The target was a CoA-binding domain-containing protein: MNWTTLVIGASPNPARYSYLAVMQLQKHGYPVIALGQHEGTIGNIRIQTSWPEHIAVHTVSLYLHPRHQHLYRDKLLQLHPVRVIFNPGTENPELEAVLQQAGISVIEACTLVLLSTHQFETAGLNNK

The starting design was a 64-residue minibinder: DVKADEDFYFYVLRFFIKLGLSKEDLKRLGKLFKEVMKEAYAAGKSQTERQEAFFDAFEEVFGQ

Co-folded model of the target and the binder:
């Protein structure tokens, strides 16, 4: 199973939860692509500022305020991940409905908690 | 600092509650958090290192 996870809203500032999410995803063995406003690094993961082209992504973990999410609607639909996680403070019912209508699994959850409770491979996903 | 550790705890706590931990387990979680953060802070660990230590301890105590 390819669990490649795109973190949108990644930051090189270690005080940000997206920073910790990238670290924890990698620690749990998941390939991570970090997309943010500023180039930098999180551990050995580079933060890119351009949309990742020609890649397969299983999960998108959003760390963007809802007011900034409209920039990614068409890109998310084209990427067509299996799942999008709306982390605390990122909830957006309009975008969530659009993604759900397109057949993308949408959950409102904390990526850090899903990882620590070993639910990252099951939450919002059809296992059976 | 201490305030950052408290903010982190409340950030994750509501989702532990959403997962259905019992009141007893939530009390144990709070005690675990305080103990881990106190020890990590005294050991000079960075904010990220303290947060990682908490998740490691959580997985050890509450893991299946």
């Amino acid at each position: 199973m390819n669990w490649t996870t795109l973190v949108i809203g990644a930051s090189p500032n270690p005080a940000r939860y997206s920073y910790l999410a990238v670290m924890q995803l990698q620690k749990h063995g998941y390939p991570v692509i970090a997309l943010g406003q500023h180039e930098g690094t999180i551990g050995n993961i580079r933060i890119q500022t351009s949309w990742p082209e020609h890649i397969a992504v299983h999960t998108v973990s959003l760390y963007l305020h809802p007011r900034h999410q409209h920039l990614y609607r068409d890109k998310l639909l084209q990427l067509h991940p299996v799942r999008v996680i709306f982390n605390p403070g990122t909830e957006n019912p309009e975008l969530e409905a659009v993604l759900q209508q397109a057949g993308i699994s949408v959950i409102e959850a904390c990526t850090l908690v899903l990882l620590s409770t070993h639910q990252f491979e099951t939450a919002g996903l059809n296992n059976k | 600092d201490v305030k950052a550790d408290e903010d982190f705890y409340f950030y994750v706590l509501r989702f532990f509650i959403k997962l259905g931990l019992s009141k007893e387990d939530l009390k144990r979680l709070g005690k675990l958090f305080k103990e881990v953060m106190k020890e990590a802070y005294a050991a000079g660990k960075s904010q990220t290192e303290r947060q990682e230590a908490f998740f490691d301890a959580f997985e050890e105590v509450f893991g299946q």

The site was largely helical, with target Y17, Y19, L20, K27 and H28 on one side and L112, V113, S116 and T117 on the other, bordered by loop residues such as P88, C110 and H118. The binder met it with its first and third helices. All structures and outcomes here are computed predictions, untested at the bench. Each round made one or two swaps in the parent, meaning the best design up to that point.

## Round 1: F55L and F58I

Both phenylalanines sat on the binder's third helix, F55 against target L112 and S116, and F58 against S116 and T117. With the two swaps introduced, predicted affinity rose sharply. L55 lay against target Q24 and L112, I58 kept S116, and elsewhere binder F8 reached L112 while K18 formed a salt bridge with E108. Smaller aliphatic side chains may have let both helices settle closer, though neither swap was tested alone. This became the parent.

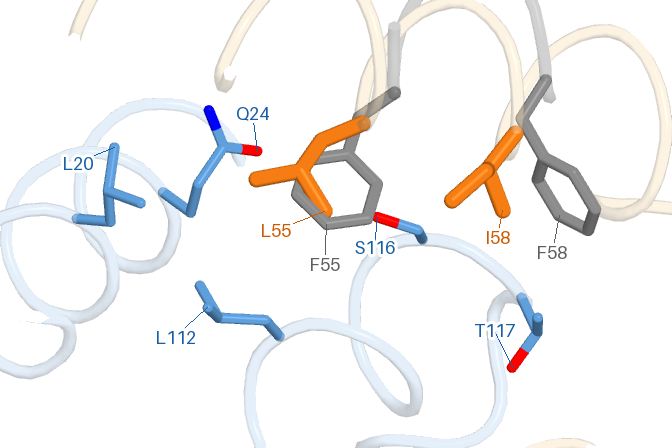
F55L and F58I near target Q24, L112 and S116, with old side chains in gray, new ones in orange and target residues in blue. The close-ups each come from a single predicted structure, whose polar contacts are dashed; only those that persist from model to model count as bonds in the text.

## Round 2: L55D and I58R

Charges replaced binder L55, which touched target Q24 and L112, and I58, which touched S116. The prediction was a steep decline from the parent. The variant could not be placed reliably, so its contacts are unknown, but stripping water from charged groups in this partly nonpolar patch would plausibly be costly.

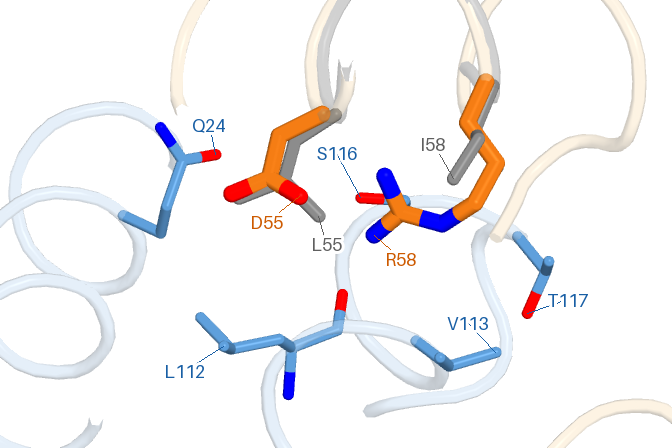
L55D and I58R laid onto the parent's pose, near target Q24, L112 and S116.

## Round 3: G63Y

G63, in the binder's tail, made a backbone hydrogen bond to target H118. With tyrosine there, the design was expected to bind less well than the parent. The new residue leaned on target T117 and the hydrogen bond disappeared; binder F16 gained T117 while I58 lost S116. So large a ring may have nudged the end of the third helix out of place.

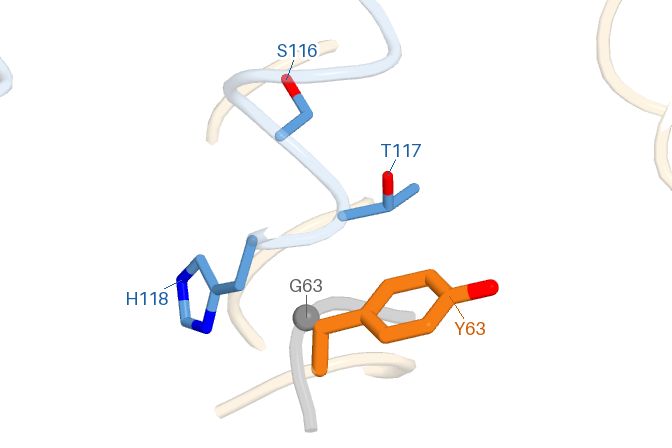
G63Y beside target S116, T117 and H118.

## Round 4: Y11F and F15Q

On the first helix, binder Y11 lay against target Y17, P88 and C110, and F15 covered A109, C110, V113 and L114. With these swaps, modelled affinity fell. F11 kept the tyrosine's partners, but Q15 held only C110 and V113; binder V12 also lost V113, and K18 its salt bridge. A polar amide on a nonpolar surface is a reasonable suspect, although the missing hydroxyl cannot be excluded.

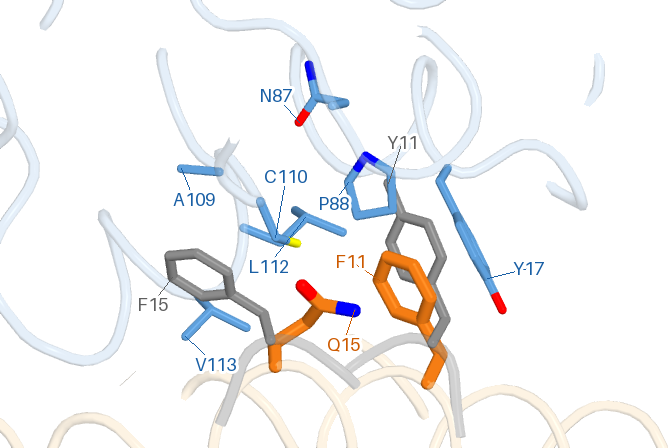
Y11F and F15Q near target Y17, P88, C110 and V113.

## Round 5: L19F and E59N

Binder L19 only grazed target V113 and Q119, whereas E59 hydrogen-bonded to H28 and H118 and rested on S116. The computed result was a large drop from the parent. F19 just brushed Q119, N59 kept S116 and H118 but lost H28, and binder K18 lost its hydrogen bond to the E108 backbone. Asparagine was probably too short to span the histidines, though either swap could have contributed.

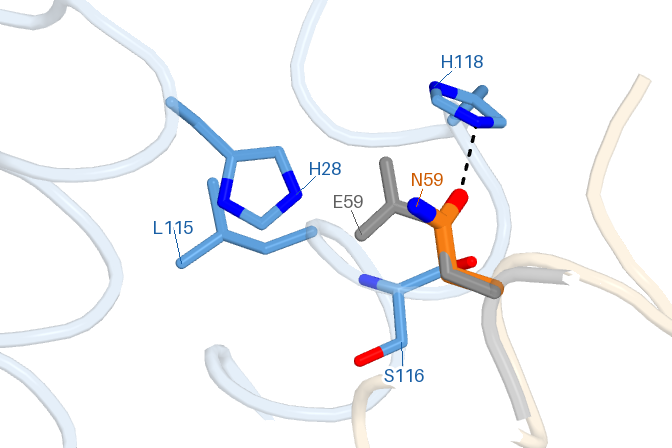
E59N among target H28, S116 and H118.

## Round 6: D7K and L19F

Both binder positions were peripheral, D7 skimming target Y17 and L19 skimming V113 and Q119. With this pair, the design was predicted to rank below the parent. K7 remained at the edge of Y17, and F19 made only a glancing contact with E108. These contacts do not explain the loss.

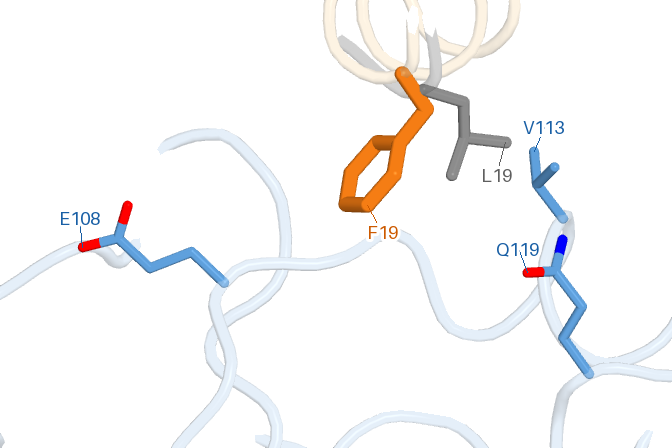
L19F near target E108, V113 and Q119.

## Round 7: Y11Q

Glutamine replaced binder Y11, whose ring lay against target Y17, P88 and C110. With this single swap, predicted affinity fell sharply. Q11 still reached Y17 and P88 but lost C110, and a new contact from binder F16 to T117 did not compensate. This surface seems to favor a broad, rigid ring, as proline and tyrosine neighbours often do.

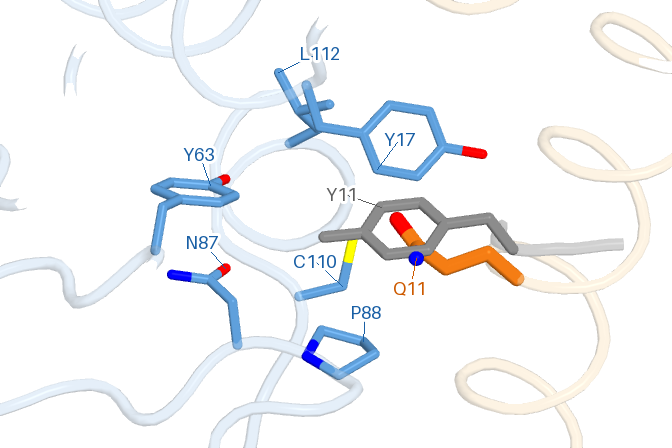
Y11Q beside target Y17, P88 and C110.

## Round 8: V12W and R14I

In the binder's first helix, V12 sat against target V113 and R14 against P88. Modelled binding showed a severe decline from the parent, and no dependable bound arrangement emerged. Tryptophan may have been too large for the valine's space, but its effect cannot be separated from removal of the arginine.

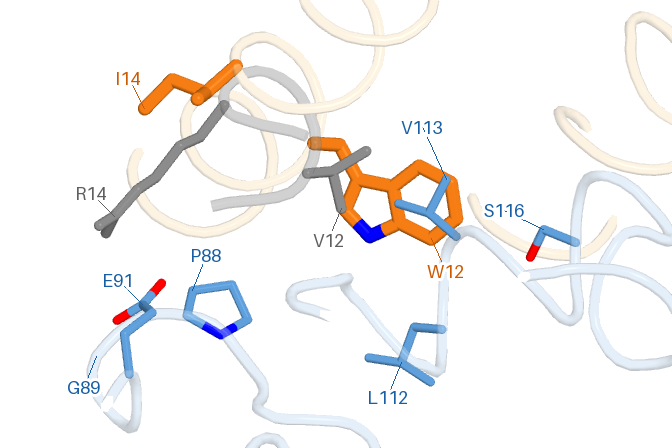
V12W and R14I laid onto the parent's pose, near target P88, E91 and V113.

## Round 9: T48V and G63S

Binder T48, on the third helix, hydrogen-bonded to the backbone of target P14, and G63 had its backbone bond to H118. With both swapped, the design was expected to bind about as well as the parent. V48 nestled against target P14 and Y19, and S63 against T117 and H118. New packing may have offset the lost hydrogen bonds. The parent was retained.

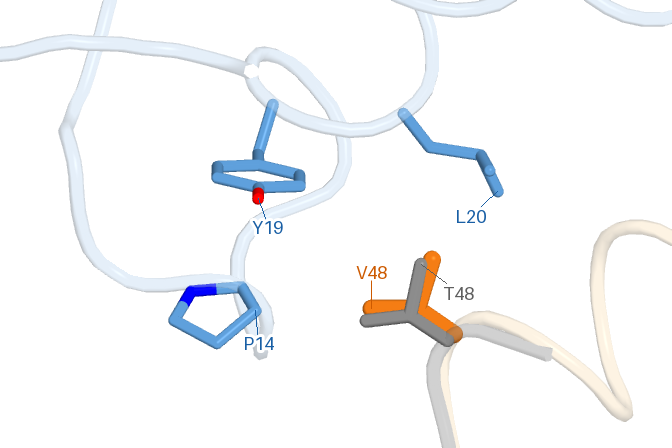
T48V near target P14, Y19 and L20.

## Round 10: L21Y

L21, in the loop after the binder's first helix, had no lasting contact with the target. With tyrosine introduced, predicted affinity rose. Y21 hydrogen-bonded to target Q119, and binder F16 picked up T117. The longer side chain, with its polar tip, probably helped by reaching a partner that leucine could not use. L21Y was carried forward.

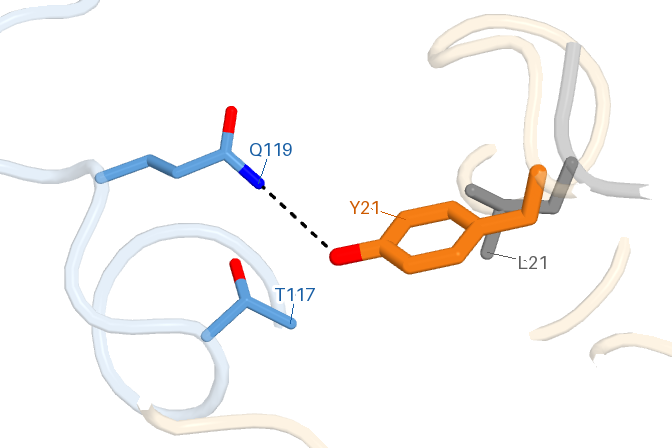
L21Y beside target T117 and Q119.

## Round 11: L19I and E59D

Binder L19 still only grazed target V113 and Q119, and E59 still bridged H28 and H118. The prediction was a step down from the new parent. I19 brushed Q119, D59 kept its hydrogen bonds but no longer lay against H28, and binder F16 lost T117. Looser packing may be responsible, though the share of each swap is unknown.

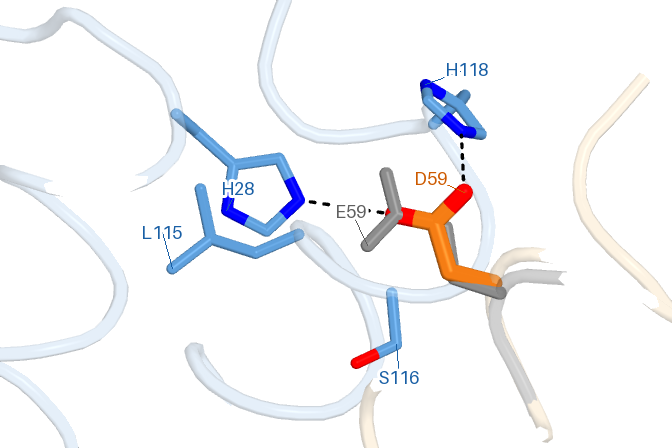
E59D among target H28, S116 and H118.

## Round 12: F15A and T48L

Binder F15 covered target A109, C110, V113 and L114, while T48 bonded to the P14 backbone and touched Y19. With these swaps, the design was predicted to rank above the parent. A15 kept C110 and V113, and L48 rested on target Y19. Binder L19 now reached L114 and L55 reached L20, although K18 lost its bond to the E108 backbone. Removing the ring may have allowed a closer fit, or leucine may have suited target Y19 better. Both swaps were carried forward.

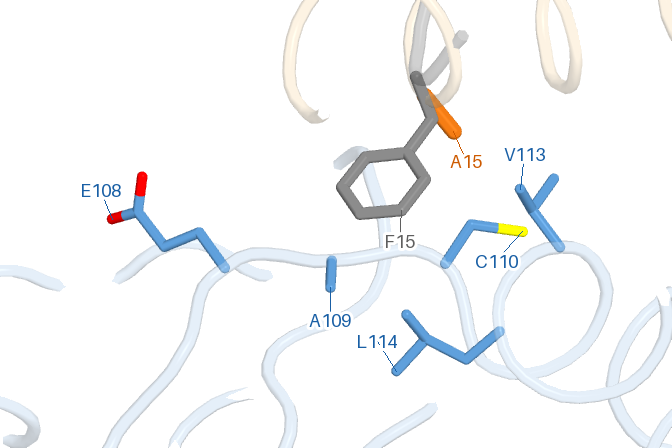
F15A near target A109, C110, V113 and L114.

## Round 13: E59L

Leucine replaced binder E59, which hydrogen-bonded to target H28 and H118 and lay across S116. With this swap, computed affinity held steady. L59 pressed against H28 and S116, and its main chain hydrogen-bonded to that of S116. The charge therefore looked dispensable, perhaps provided the side chain still packed against H28. The swap was not kept.

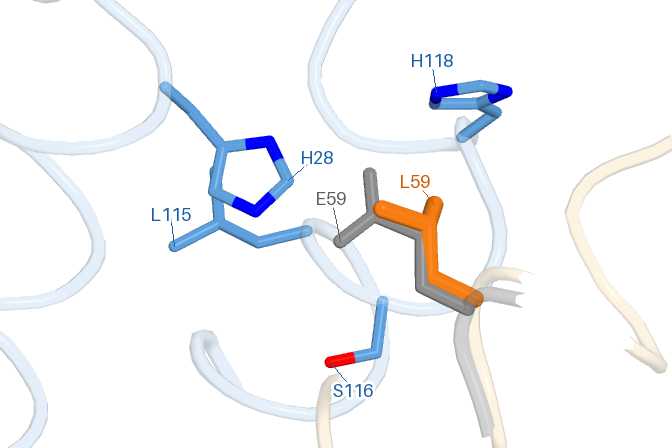
E59L among target H28, S116 and H118.

## Round 14: Y11A and L19Q

Binder Y11 occupied target Y17, P88 and C110, and L19 now rested on L114. The modelled outcome was a decline from the parent. A11 only skimmed Y17, while Q19 exchanged L114 for a hydrogen bond to Q119. Binder F8 gained a backbone bond to Y17, and Q51 lost L20. The new polar contacts apparently could not repay the packing given up.

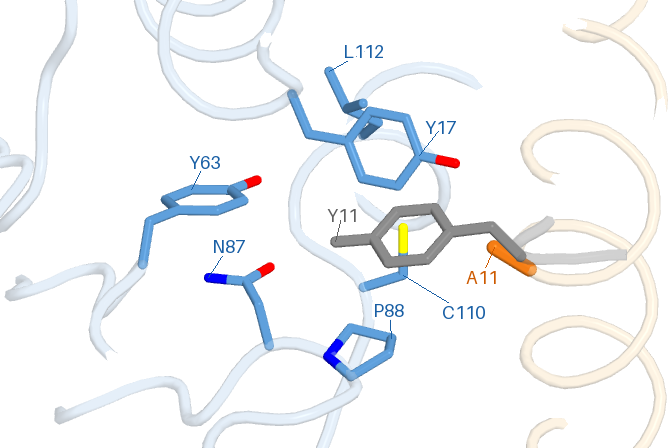
Y11A beside target Y17, P88 and C110.

## Round 15: Q47F and G63H

Binder Q47, on the third helix, lightly touched target A15, and G63 bonded to H118. With both changed, the design was predicted to rank alongside the parent. F47 settled on target A15 and H63 on H118, the latter replacing the backbone bond. These contacts were perhaps too exposed to add much, and neither swap was kept.

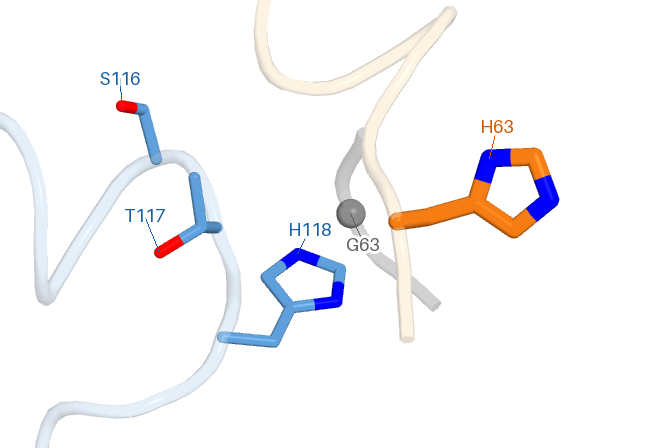
G63H near target S116, T117 and H118.

## Round 16: E52V and G63Q

Binder E52, on the third helix, hovered near target L20, M23 and Q24, while G63 held its bond to H118. With these swaps, predicted affinity was essentially unchanged. V52 and Q63 made only marginal contact. Binder L48 gained M23, L55 gained a backbone bond to S116, and the E59 bond to H118 became a backbone one. These adjustments seem to have balanced out, and the parent stayed.

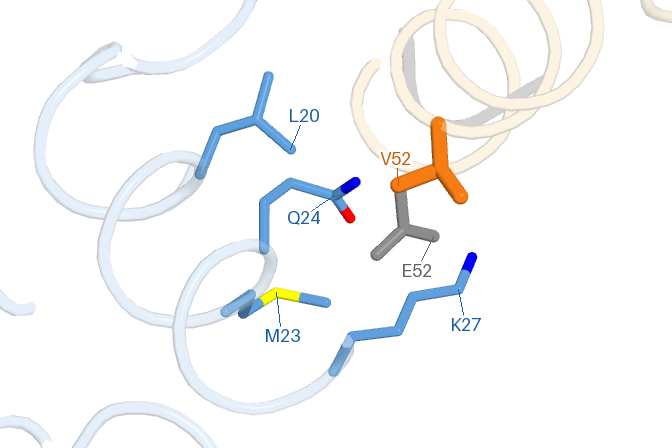
E52V near target L20, M23, Q24 and K27.

## Round 17: D7M and F16V

On the binder's first helix, D7 skimmed target Y17 and F16 lay on V113 and T117. The prediction showed no real departure from the parent. M7 remained peripheral, and V16 kept V113 while losing T117, which suggests that the T117 contact was worth little. Neither swap was adopted.

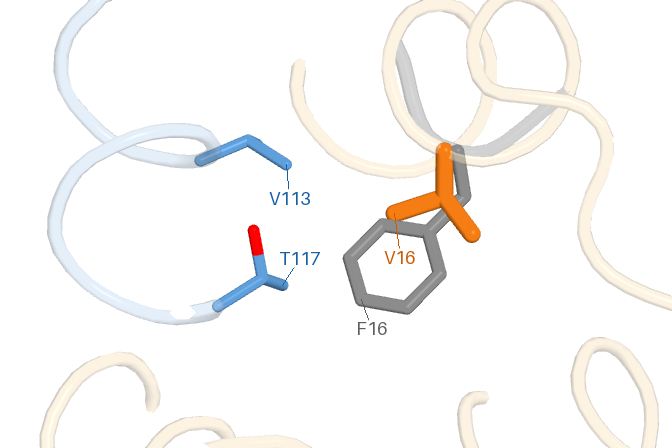
F16V beside target V113 and T117.

## Round 18: G63H

Here histidine replaced binder G63, with its backbone bond to target H118, and nothing else changed. The design was expected to bind on a par with the parent. H63 again lay against H118, apparently an even trade for the hydrogen bond, so glycine remained.

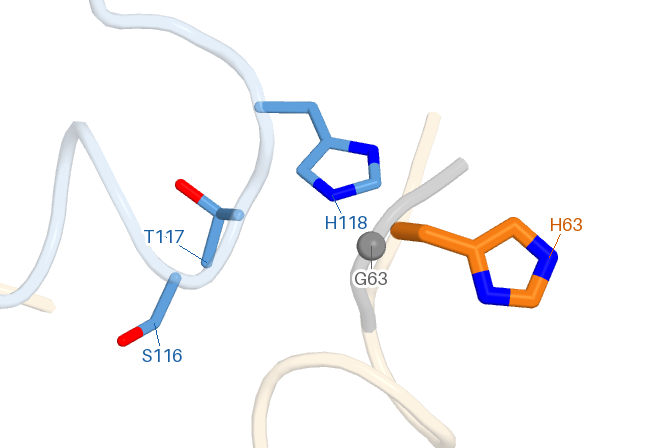
G63H beside target S116, T117 and H118.

## The final design and what the target wants

The best design came from round 12. It carried F15A, L21Y, T48L, F55L and F58I, had a confidently modelled interface and was predicted to bind far better than the start.

Its sequence was: DVKADEDFYFYVLRAFIKLGYSKEDLKRLGKLFKEVMKEAYAAGKSQLERQEAFLDAIEEVFGQ

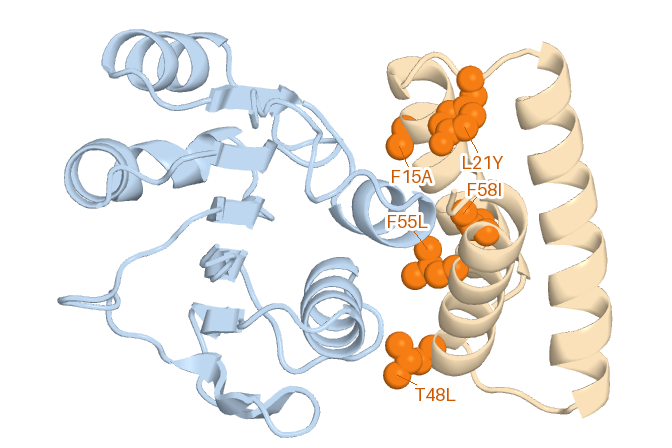
The final complex, with the target in pale blue, the binder in pale orange and side chains that differ from the start as orange spheres.

The predictions favor two helices presenting closely fitted, mostly nonpolar side chains. On the binder's first helix, that means an aromatic ring at 11 against target Y17, P88 and C110, with the unvaried F8 alongside. Compact residues at binder 12 and 15 suit the surface around target V113. Leucine is the safest choice at 19, since every variant replacing it fared worse, though always with a second swap. In the following loop, tyrosine at 21 is favored, within reach of target Q119.

On the third helix, the predictions favor medium aliphatic residues at binder 55 and 58, facing target L112 and S116, and accommodate leucine at 48 against target Y19. Position 59 accepts glutamate or leucine, both of which pack against target H28. Binder 16, 47 and 52 appear tolerant, as does 63 apart from tyrosine.

The clearest thing to avoid is losing the ring at binder 11. On the evidence of paired swaps, the predictions also disfavor charges at 55 and 58, bulk at 12 combined with loss of R14, glutamine at 15, and short polar side chains at 59.